The target is a putative transposase, a YhgA-like domain-containing protein from Cyanophyceae.

Target sequence: MVLIINSLNTVMYDNICKFLAENFSDDLATWLLGKPITLTKMEPKEFFVEPIRPDAVILLQSDKLILHVEFQTLPEEEIPFRVTDYRLRGYRLHPDKPMYQVVIYLKKVTSKKDLKLVKQTKFTLENTVHRFNVIRL

Starting minibinder: NEEEENENMTMAELEARLEILKAKLDNVLDKMAAVEENPGEPGAEEIMQALVEEFMQILKQIIRVKIRMQRIKAAQ

Every structure and effect described here is a computed prediction, and binding has not been measured.

## Mutant 1

The starting design, our first incumbent, receives p.Ile62Ser, p.Arg64Lys and p.Ile67Thr in helix 3. Binder Ile62 grazes target Leu137, Arg64 forms a salt bridge with target Asp27, and Ile67 rests against target Asp27, Thr30 and Trp31.

Predicted affinity decreases sharply, and the binder cannot be placed reliably. Trading two isoleucines for smaller polar residues probably removes useful hydrophobic surface, although the lysine may also contribute.

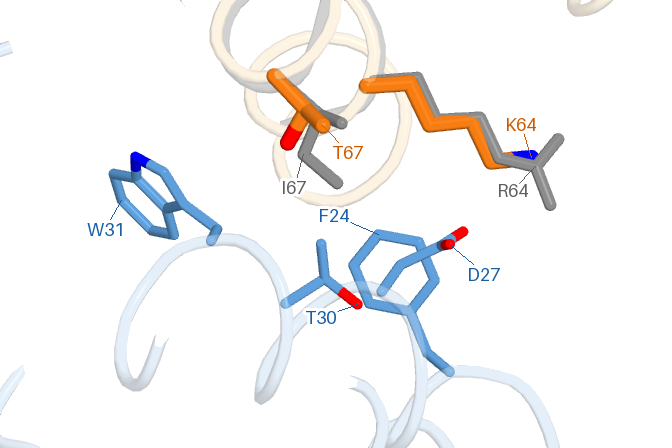
Mutations p.Ile67Thr and p.Arg64Lys, overlaid on the incumbent's pose, with old side chains gray, new ones orange, and target Phe24, Asp27, Thr30 and Trp31 blue. The close-ups each come from a single predicted structure, whose polar contacts are dashed; a bond that most other predictions lack is treated as absent in the text.

## Mutant 2

Helix 3 takes p.Gln49Met and p.Met56Tyr. Binder Gln49 touches target Val11, while Met56 lies against target Asn15, Ile16 and Phe19.

This mutant is predicted to bind more weakly, and no dependable pose emerges. A rigid tyrosine ring may fit poorly where flexible methionine can adapt to the target helix.

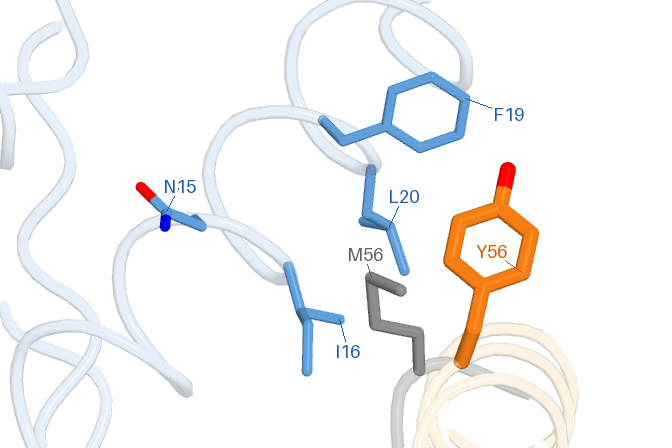
Mutation p.Met56Tyr beside target Asn15, Ile16, Phe19 and Leu20.

## Mutant 3

Next, p.Met56Leu is paired with p.Lys60Asp, one helical turn away. Both original residues contact target Phe19, and binder Lys60 also reaches target Phe24.

The pair is predicted to impair binding. Without a trustworthy pose, we can only reason from chemistry: lysine offers aromatic rings a long hydrocarbon stem, whereas aspartate would bring a negative charge close to them.

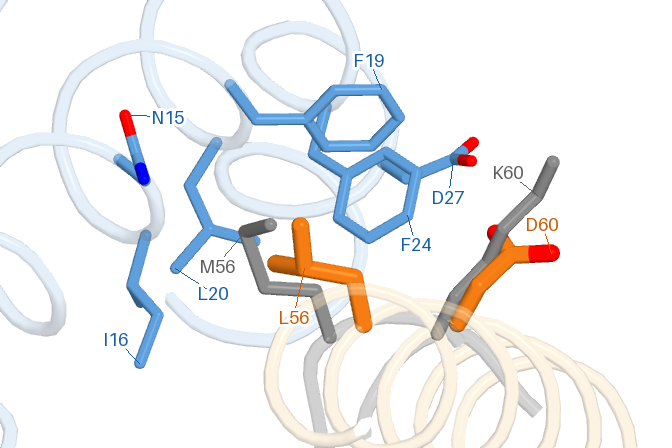
Mutations p.Met56Leu and p.Lys60Asp near target Ile16, Phe19, Phe24 and Asp27.

## Mutant 4

Here p.Met56Leu returns, with p.Glu36Arg in helix 2. Binder Glu36 has no stable partner, and Met56 meets target Asn15, Ile16 and Phe19.

Predicted affinity increases, making this the incumbent. Arg36 forms a salt bridge with target Asp55, and Leu56 retains target Ile16 and Phe19. Elsewhere, binder Glu45 gains a hydrogen bond to target Ser7, and Lys66 reaches target Leu137. The new charge pair may help, though neither mutation is tested alone. Leucine's acceptance here points to Asp60 as the previous mutant's likely problem.

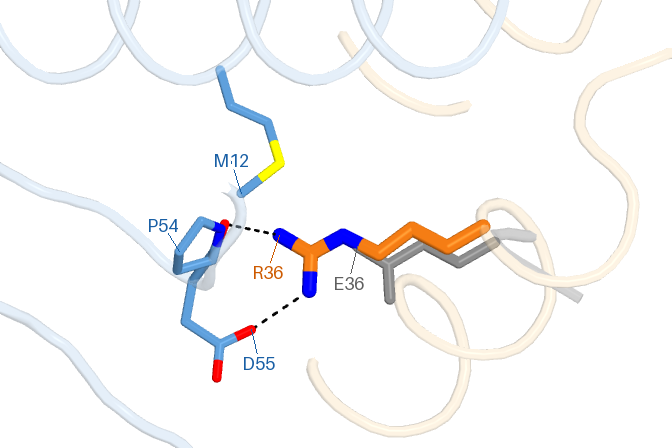
Mutation p.Glu36Arg with target Met12, Pro54 and Asp55.

## Mutant 5

The mutations are p.Leu29Gln in helix 2 and p.Glu45Val in helix 3. Binder Leu29 nestles among target loop residues Thr73, Leu106 and Lys107; Glu45 hydrogen-bonds to target Ser7 and touches Leu8 and Val11.

Binding is predicted to weaken. Gln29 contacts target Tyr13 instead of the loops, and Val45 meets target Ile5 and Leu8 without the hydrogen bond. Binder Pro39 and Lys66 lose target Ile4 and Leu137, respectively. Polar glutamine plausibly suits the loop patch less well than leucine.

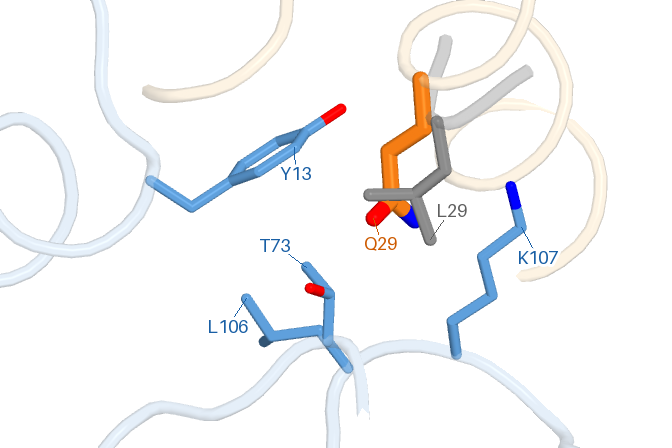
Mutation p.Leu29Gln among target Tyr13, Thr73, Leu106 and Lys107.

## Mutant 6

Helix 2 receives p.Lys22Met and p.Leu25Ala. Binder Lys22 hydrogen-bonds to the backbone of target Leu137, and Leu25 brushes target Leu106 and Leu137.

Predicted affinity decreases. Met22 lies against target Leu137 but cannot donate the hydrogen bond, and Ala25 makes no lasting contact. These losses seem to outweigh a new salt bridge between binder Asp26 and target Lys107.

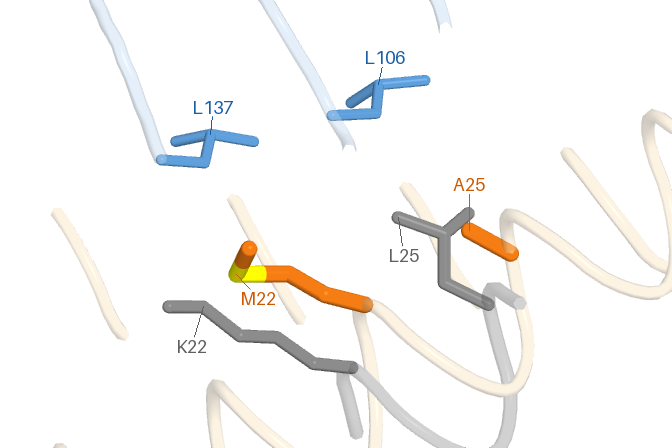
Mutations p.Lys22Met and p.Leu25Ala beside target Leu106 and Leu137.

## Mutant 7

This mutant combines p.Leu25Ile in helix 2 with p.Phe55Glu and p.Arg64Glu in helix 3. Binder Leu25 skims target Leu106 and Leu137, Phe55 sits against target Ile16 and Leu106, and Arg64 pairs with target Asp27.

It is predicted to bind far more weakly, with no reliable placement. Glu55 would put a charge in a hydrophobic patch, and Glu64 would turn attraction to target Asp27 into repulsion. Either could be costly.

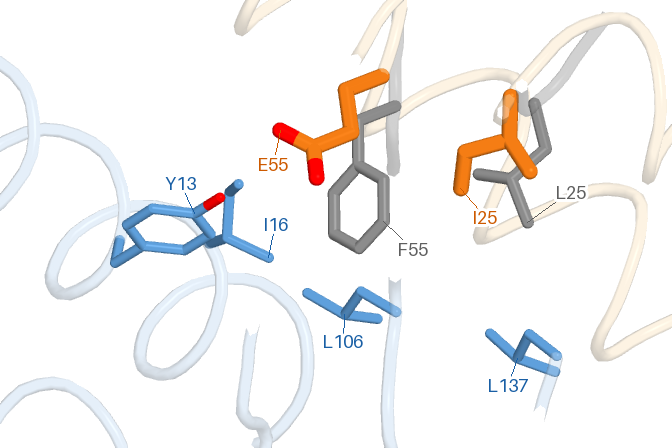
Mutations p.Phe55Glu and p.Leu25Ile with target Tyr13, Ile16, Leu106 and Leu137.

## Mutant 8

Along helix 2 come p.Asp26Leu, p.Asp30Gly and p.Arg36Tyr. Binder Asp26 lightly touches target Leu106 and Lys107, while Asp30 and Arg36 form salt bridges with target Lys107 and Asp55, respectively.

Predicted affinity decreases greatly, and the pose is uncertain. The replacements cannot form those salt bridges, and glycine's flexibility may also destabilize the helix.

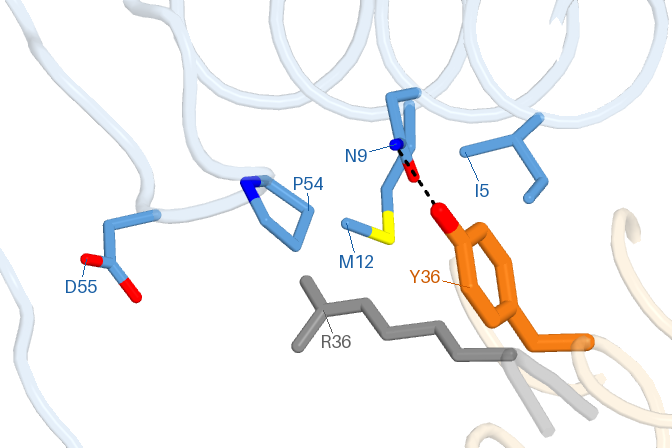
Mutation p.Arg36Tyr near target Asn9, Met12, Pro54 and Asp55.

## Mutant 9

Helix 3 takes p.Leu59Phe, p.Lys60Ala and p.Ile63Val. Binder Leu59 touches target Phe71, Lys60 lies along target Phe19 and Phe24, and Ile63 meets target Phe24, Asp27 and Trp31.

The combination is predicted to improve binding and becomes the incumbent. Phe59 reaches target Phe24, Trp31, Phe71 and Leu137. Ala60 keeps lysine's partners, and Val63 keeps the aromatic ones. Binder Met32 loses target Met12, and Glu45 its hydrogen bond to target Ser7. The larger ring probably fills an aromatic pocket, with its smaller neighbours perhaps making room.

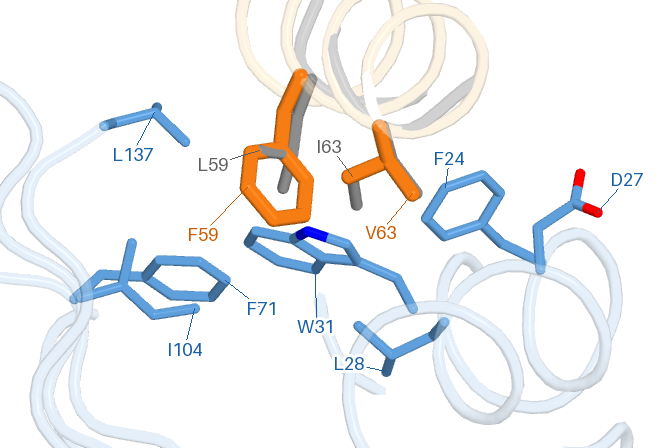
Mutations p.Leu59Phe and p.Ile63Val among target Phe24, Trp31, Phe71 and Leu137.

## Mutant 10

Now p.Gln49Ile accompanies p.Phe59Val. Binder Gln49 contacts target Val11, and Phe59 occupies the aromatic pocket just described.

A large decrease in predicted affinity follows. Val59 retains only target Phe71, and Ile49 has no steady partner, although binder Gln57 picks up target Phe19. Valine likely leaves the pocket underfilled, consistent with the gain when phenylalanine replaces leucine.

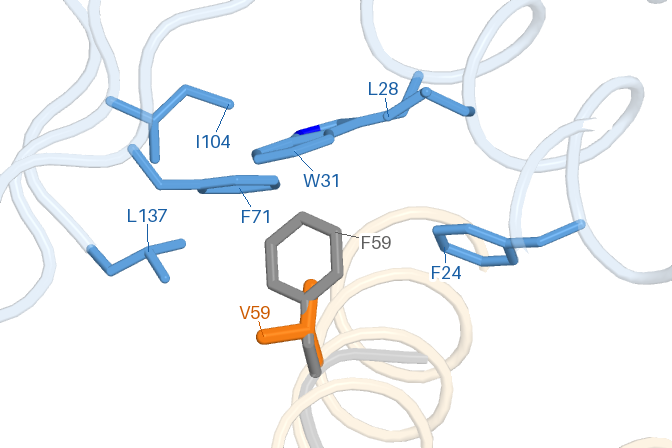
Mutation p.Phe59Val among target Phe24, Trp31, Phe71 and Leu137.

## Mutant 11

Helix 3 receives p.Glu45Arg, p.Gln49Glu, p.Gln61Arg and p.Gln70Arg. Binder Glu45 touches target Leu8, Gln49 touches target Val11, Gln61 has no consistent contact, and Gln70 grazes target Trp31.

This mutant is predicted to bind more tightly and takes over as incumbent. Arg70 lies against target Trp31 and hydrogen-bonds to the backbone of Thr30 and Trp31. Arg45 only brushes target Leu8 and Val11, Glu49 keeps target Val11, and Arg61 remains unengaged. Arg70's reach and hydrogen-bond donors offer the likeliest explanation, but its effect is not isolated.

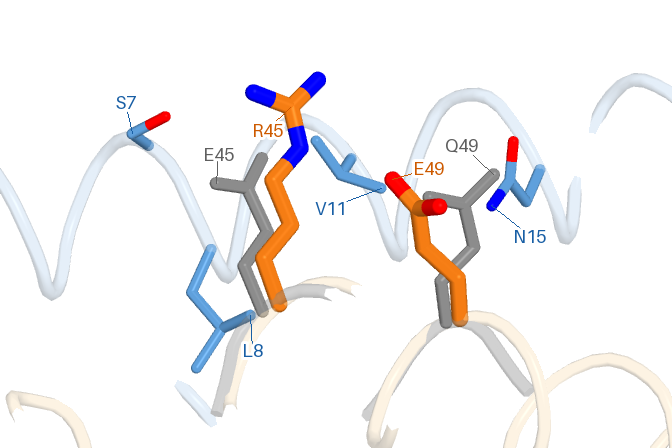
Mutations p.Glu45Arg and p.Gln49Glu beside target Ser7, Leu8, Val11 and Asn15.

## Mutant 12

The same helix takes p.Glu49Asp, p.Leu56Pro and p.Ile62Val. Binder Glu49 contacts target Val11, Leu56 meets target Ile16 and Phe19, and Ile62 rests on target Leu137.

These mutations are predicted to impair binding severely. Pro56 loses target Ile16, Asp49 scarcely reaches target Val11, and Val62 keeps its partner. Binder Val52, Phe55 and Gln57 gain target Asn15, Ile16 and Phe19, respectively. Proline lacks the backbone hydrogen-bond donor a helix needs, so these shifts may reflect distortion.

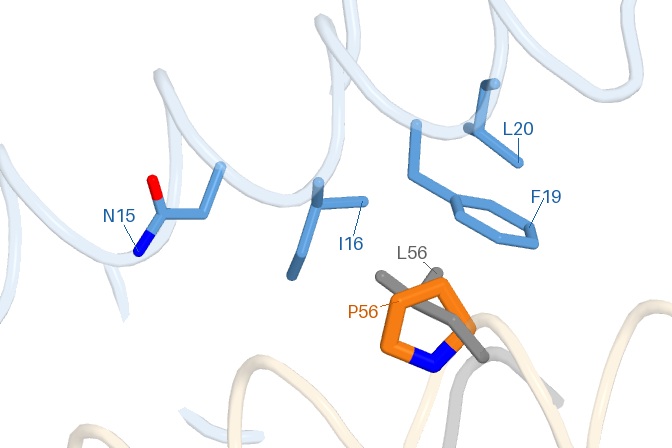
Mutation p.Leu56Pro beside target Asn15, Ile16, Phe19 and Leu20.

## Mutant 13

Here helix 3 carries p.Arg45Val, p.Phe55Met, p.Ala60Tyr and p.Val63Leu. Binder Arg45 skims target Leu8 and Val11, and Phe55 contacts target Phe71 and Leu106. Ala60 faces target Phe19 and Phe24, and Val63 faces target Phe24 and Trp31.

Predicted affinity decreases steeply. Val45 and Met55 make only glancing contacts, Tyr60 keeps alanine's partners, and Leu63 exchanges target Phe24 for Asp27. Binder Val35 and Pro39 gain contacts near the target's N-terminus, while Ile62 and Arg64 lose target Leu137 and Phe24, respectively. Added bulk may displace helix 3, compounding the loss of the Phe55 ring.

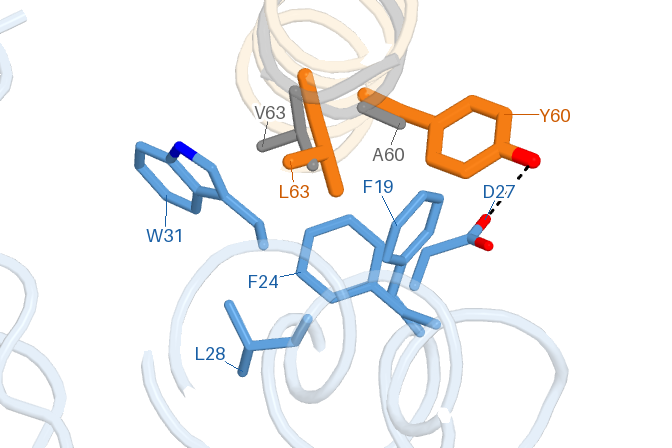
Mutations p.Ala60Tyr and p.Val63Leu with target Phe19, Phe24, Asp27 and Trp31.

## Mutant 14

The mutations are p.Pro39Ile, in the loop before helix 3, and p.Arg45His. Binder Pro39 rests on target Ile5, while Arg45 lightly touches target Leu8 and Val11.

Much weaker binding is predicted. Ile39 contacts target Leu8, which His45 only grazes. Binder Phe55 swaps target Phe71 for Ile16, Ala60 loses target Phe19, and Ile62 loses target Leu137, although binder Lys22 and Asp26 gain contacts. Such distant changes suggest that proline's rigidity helps position the helices.

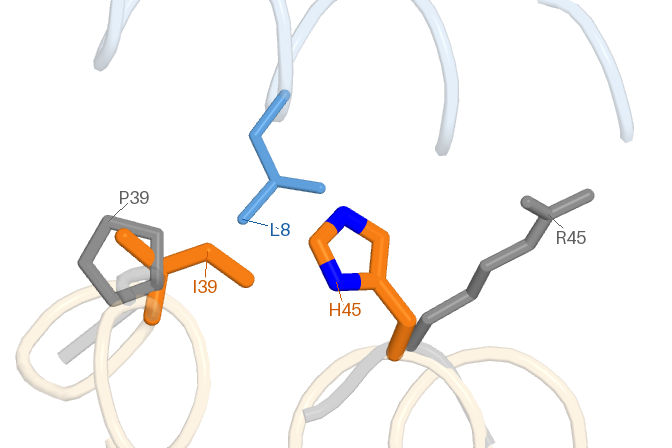
Mutations p.Pro39Ile and p.Arg45His near target Leu8, with the incumbent overlaid on the mutant's pose.

## Mutant 15

This mutant joins p.Leu25Tyr, p.Leu56Tyr and p.Ala60Ile. Binder Leu25 brushes target Leu106 and Leu137, Leu56 contacts target Ile16 and Phe19, and Ala60 contacts target Phe19 and Phe24.

It is predicted to bind much more weakly. Tyr56 keeps only target Phe19, and Ile60 only target Phe24. Tyr25 hydrogen-bonds to the backbone of target Leu106 and touches Leu137, while binder Arg36 and Pro39 gain target Asn9 and Ile4. However, binder Lys22 loses its hydrogen bond, and Leu29 loses target Thr73 and Leu106. The larger side chains probably disturb a close fit.

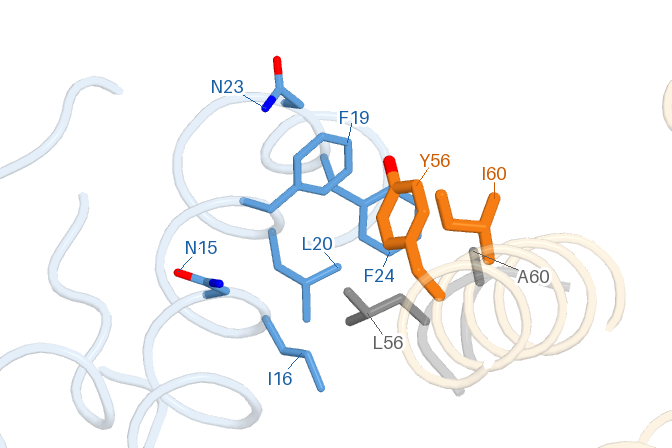
Mutations p.Leu56Tyr and p.Ala60Ile near target Ile16, Phe19, Leu20 and Phe24.

## Mutant 16

Next come p.Ile20Arg in helix 2 and p.Ile67Leu in helix 3. Binder Ile20 has no regular target partner, whereas Ile67 lies against target Asp27, Thr30 and Trp31.

Predicted affinity decreases substantially. Neither new residue holds a steady contact. Isoleucine's branching may matter at position 67, or Arg20 may disturb the binder itself; the contacts alone do not explain so large an effect.

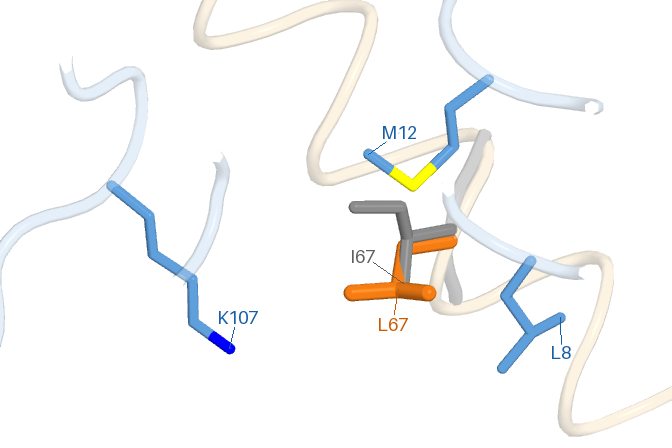
Mutation p.Ile67Leu with target Leu8, Met12 and Lys107, the incumbent overlaid on the mutant's pose.

## Mutant 17

Helix 3 receives p.Val52Ala and p.Arg70Lys. Binder Val52 touches target Ile16, and Arg70 hydrogen-bonds to the target backbone at Thr30 and Trp31.

The pair is predicted to impair binding. Ala52 contacts target Met12 instead, and Lys70 finds no lasting partner. Lysine preserves the charge, so the contact at position 70 probably depends on arginine's broad guanidinium group.

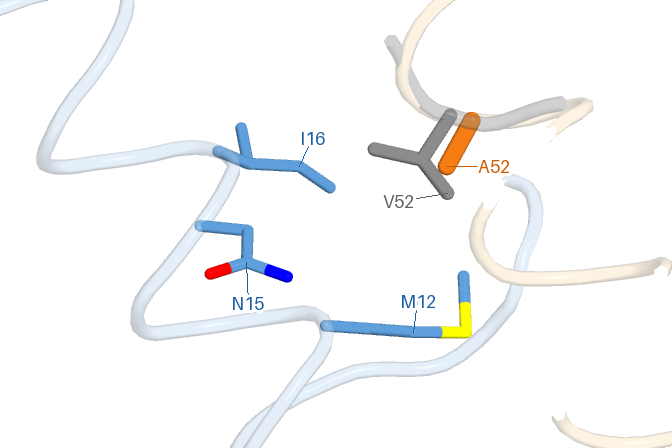
Mutation p.Val52Ala beside target Met12, Asn15 and Ile16.

## What the target wants

The best design is mutant 11, predicted to bind far more tightly than the start. It carries p.Glu36Arg, p.Glu45Arg, p.Gln49Glu, p.Met56Leu, p.Leu59Phe, p.Lys60Ala, p.Gln61Arg, p.Ile63Val and p.Gln70Arg.

Final sequence: NEEEENENMTMAELEARLEILKAKLDNVLDKMAAVRENPGEPGAREIMEALVEEFLQIFARIVRVKIRMRRIKAAQ

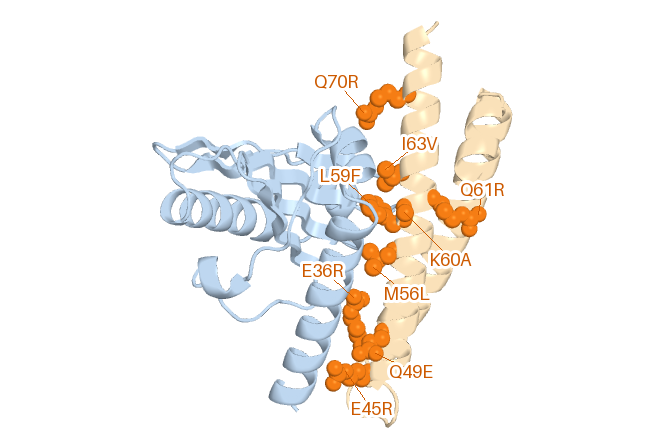
The final complex, with the target pale blue, the binder pale orange, and side chains that differ from the start as orange spheres.

Because mutations always come in groups, each positional preference is an inference. The predictions favor a hydrophobic face on binder helix 3: Phe59 among target Phe24, Trp31, Phe71 and Leu137, and Phe55 against target Phe71 and Leu106. Around these rings they favor aliphatic Val52, Leu56 and Ile67, with compact Ala60 and Val63. Binder Leu29 against the target loops and Pro39 against target Ile5 extend this surface.

At the edges, the predictions favor binder Lys22 and Arg70 for hydrogen bonds to the target backbone, and Asp30 and Arg64 for salt bridges to target Lys107 and Asp27. Binder Arg36 is retained, but its salt bridge is not among the final contacts.

They disfavor acidic residues at binder positions 55, 60 and 64, tyrosine or proline at 56, bulky hydrophobic residues at 60, and a small side chain at 59. Even conservative swaps at 67 and 70 accompany weaker predicted binding, so shape appears to matter alongside charge and hydrophobicity.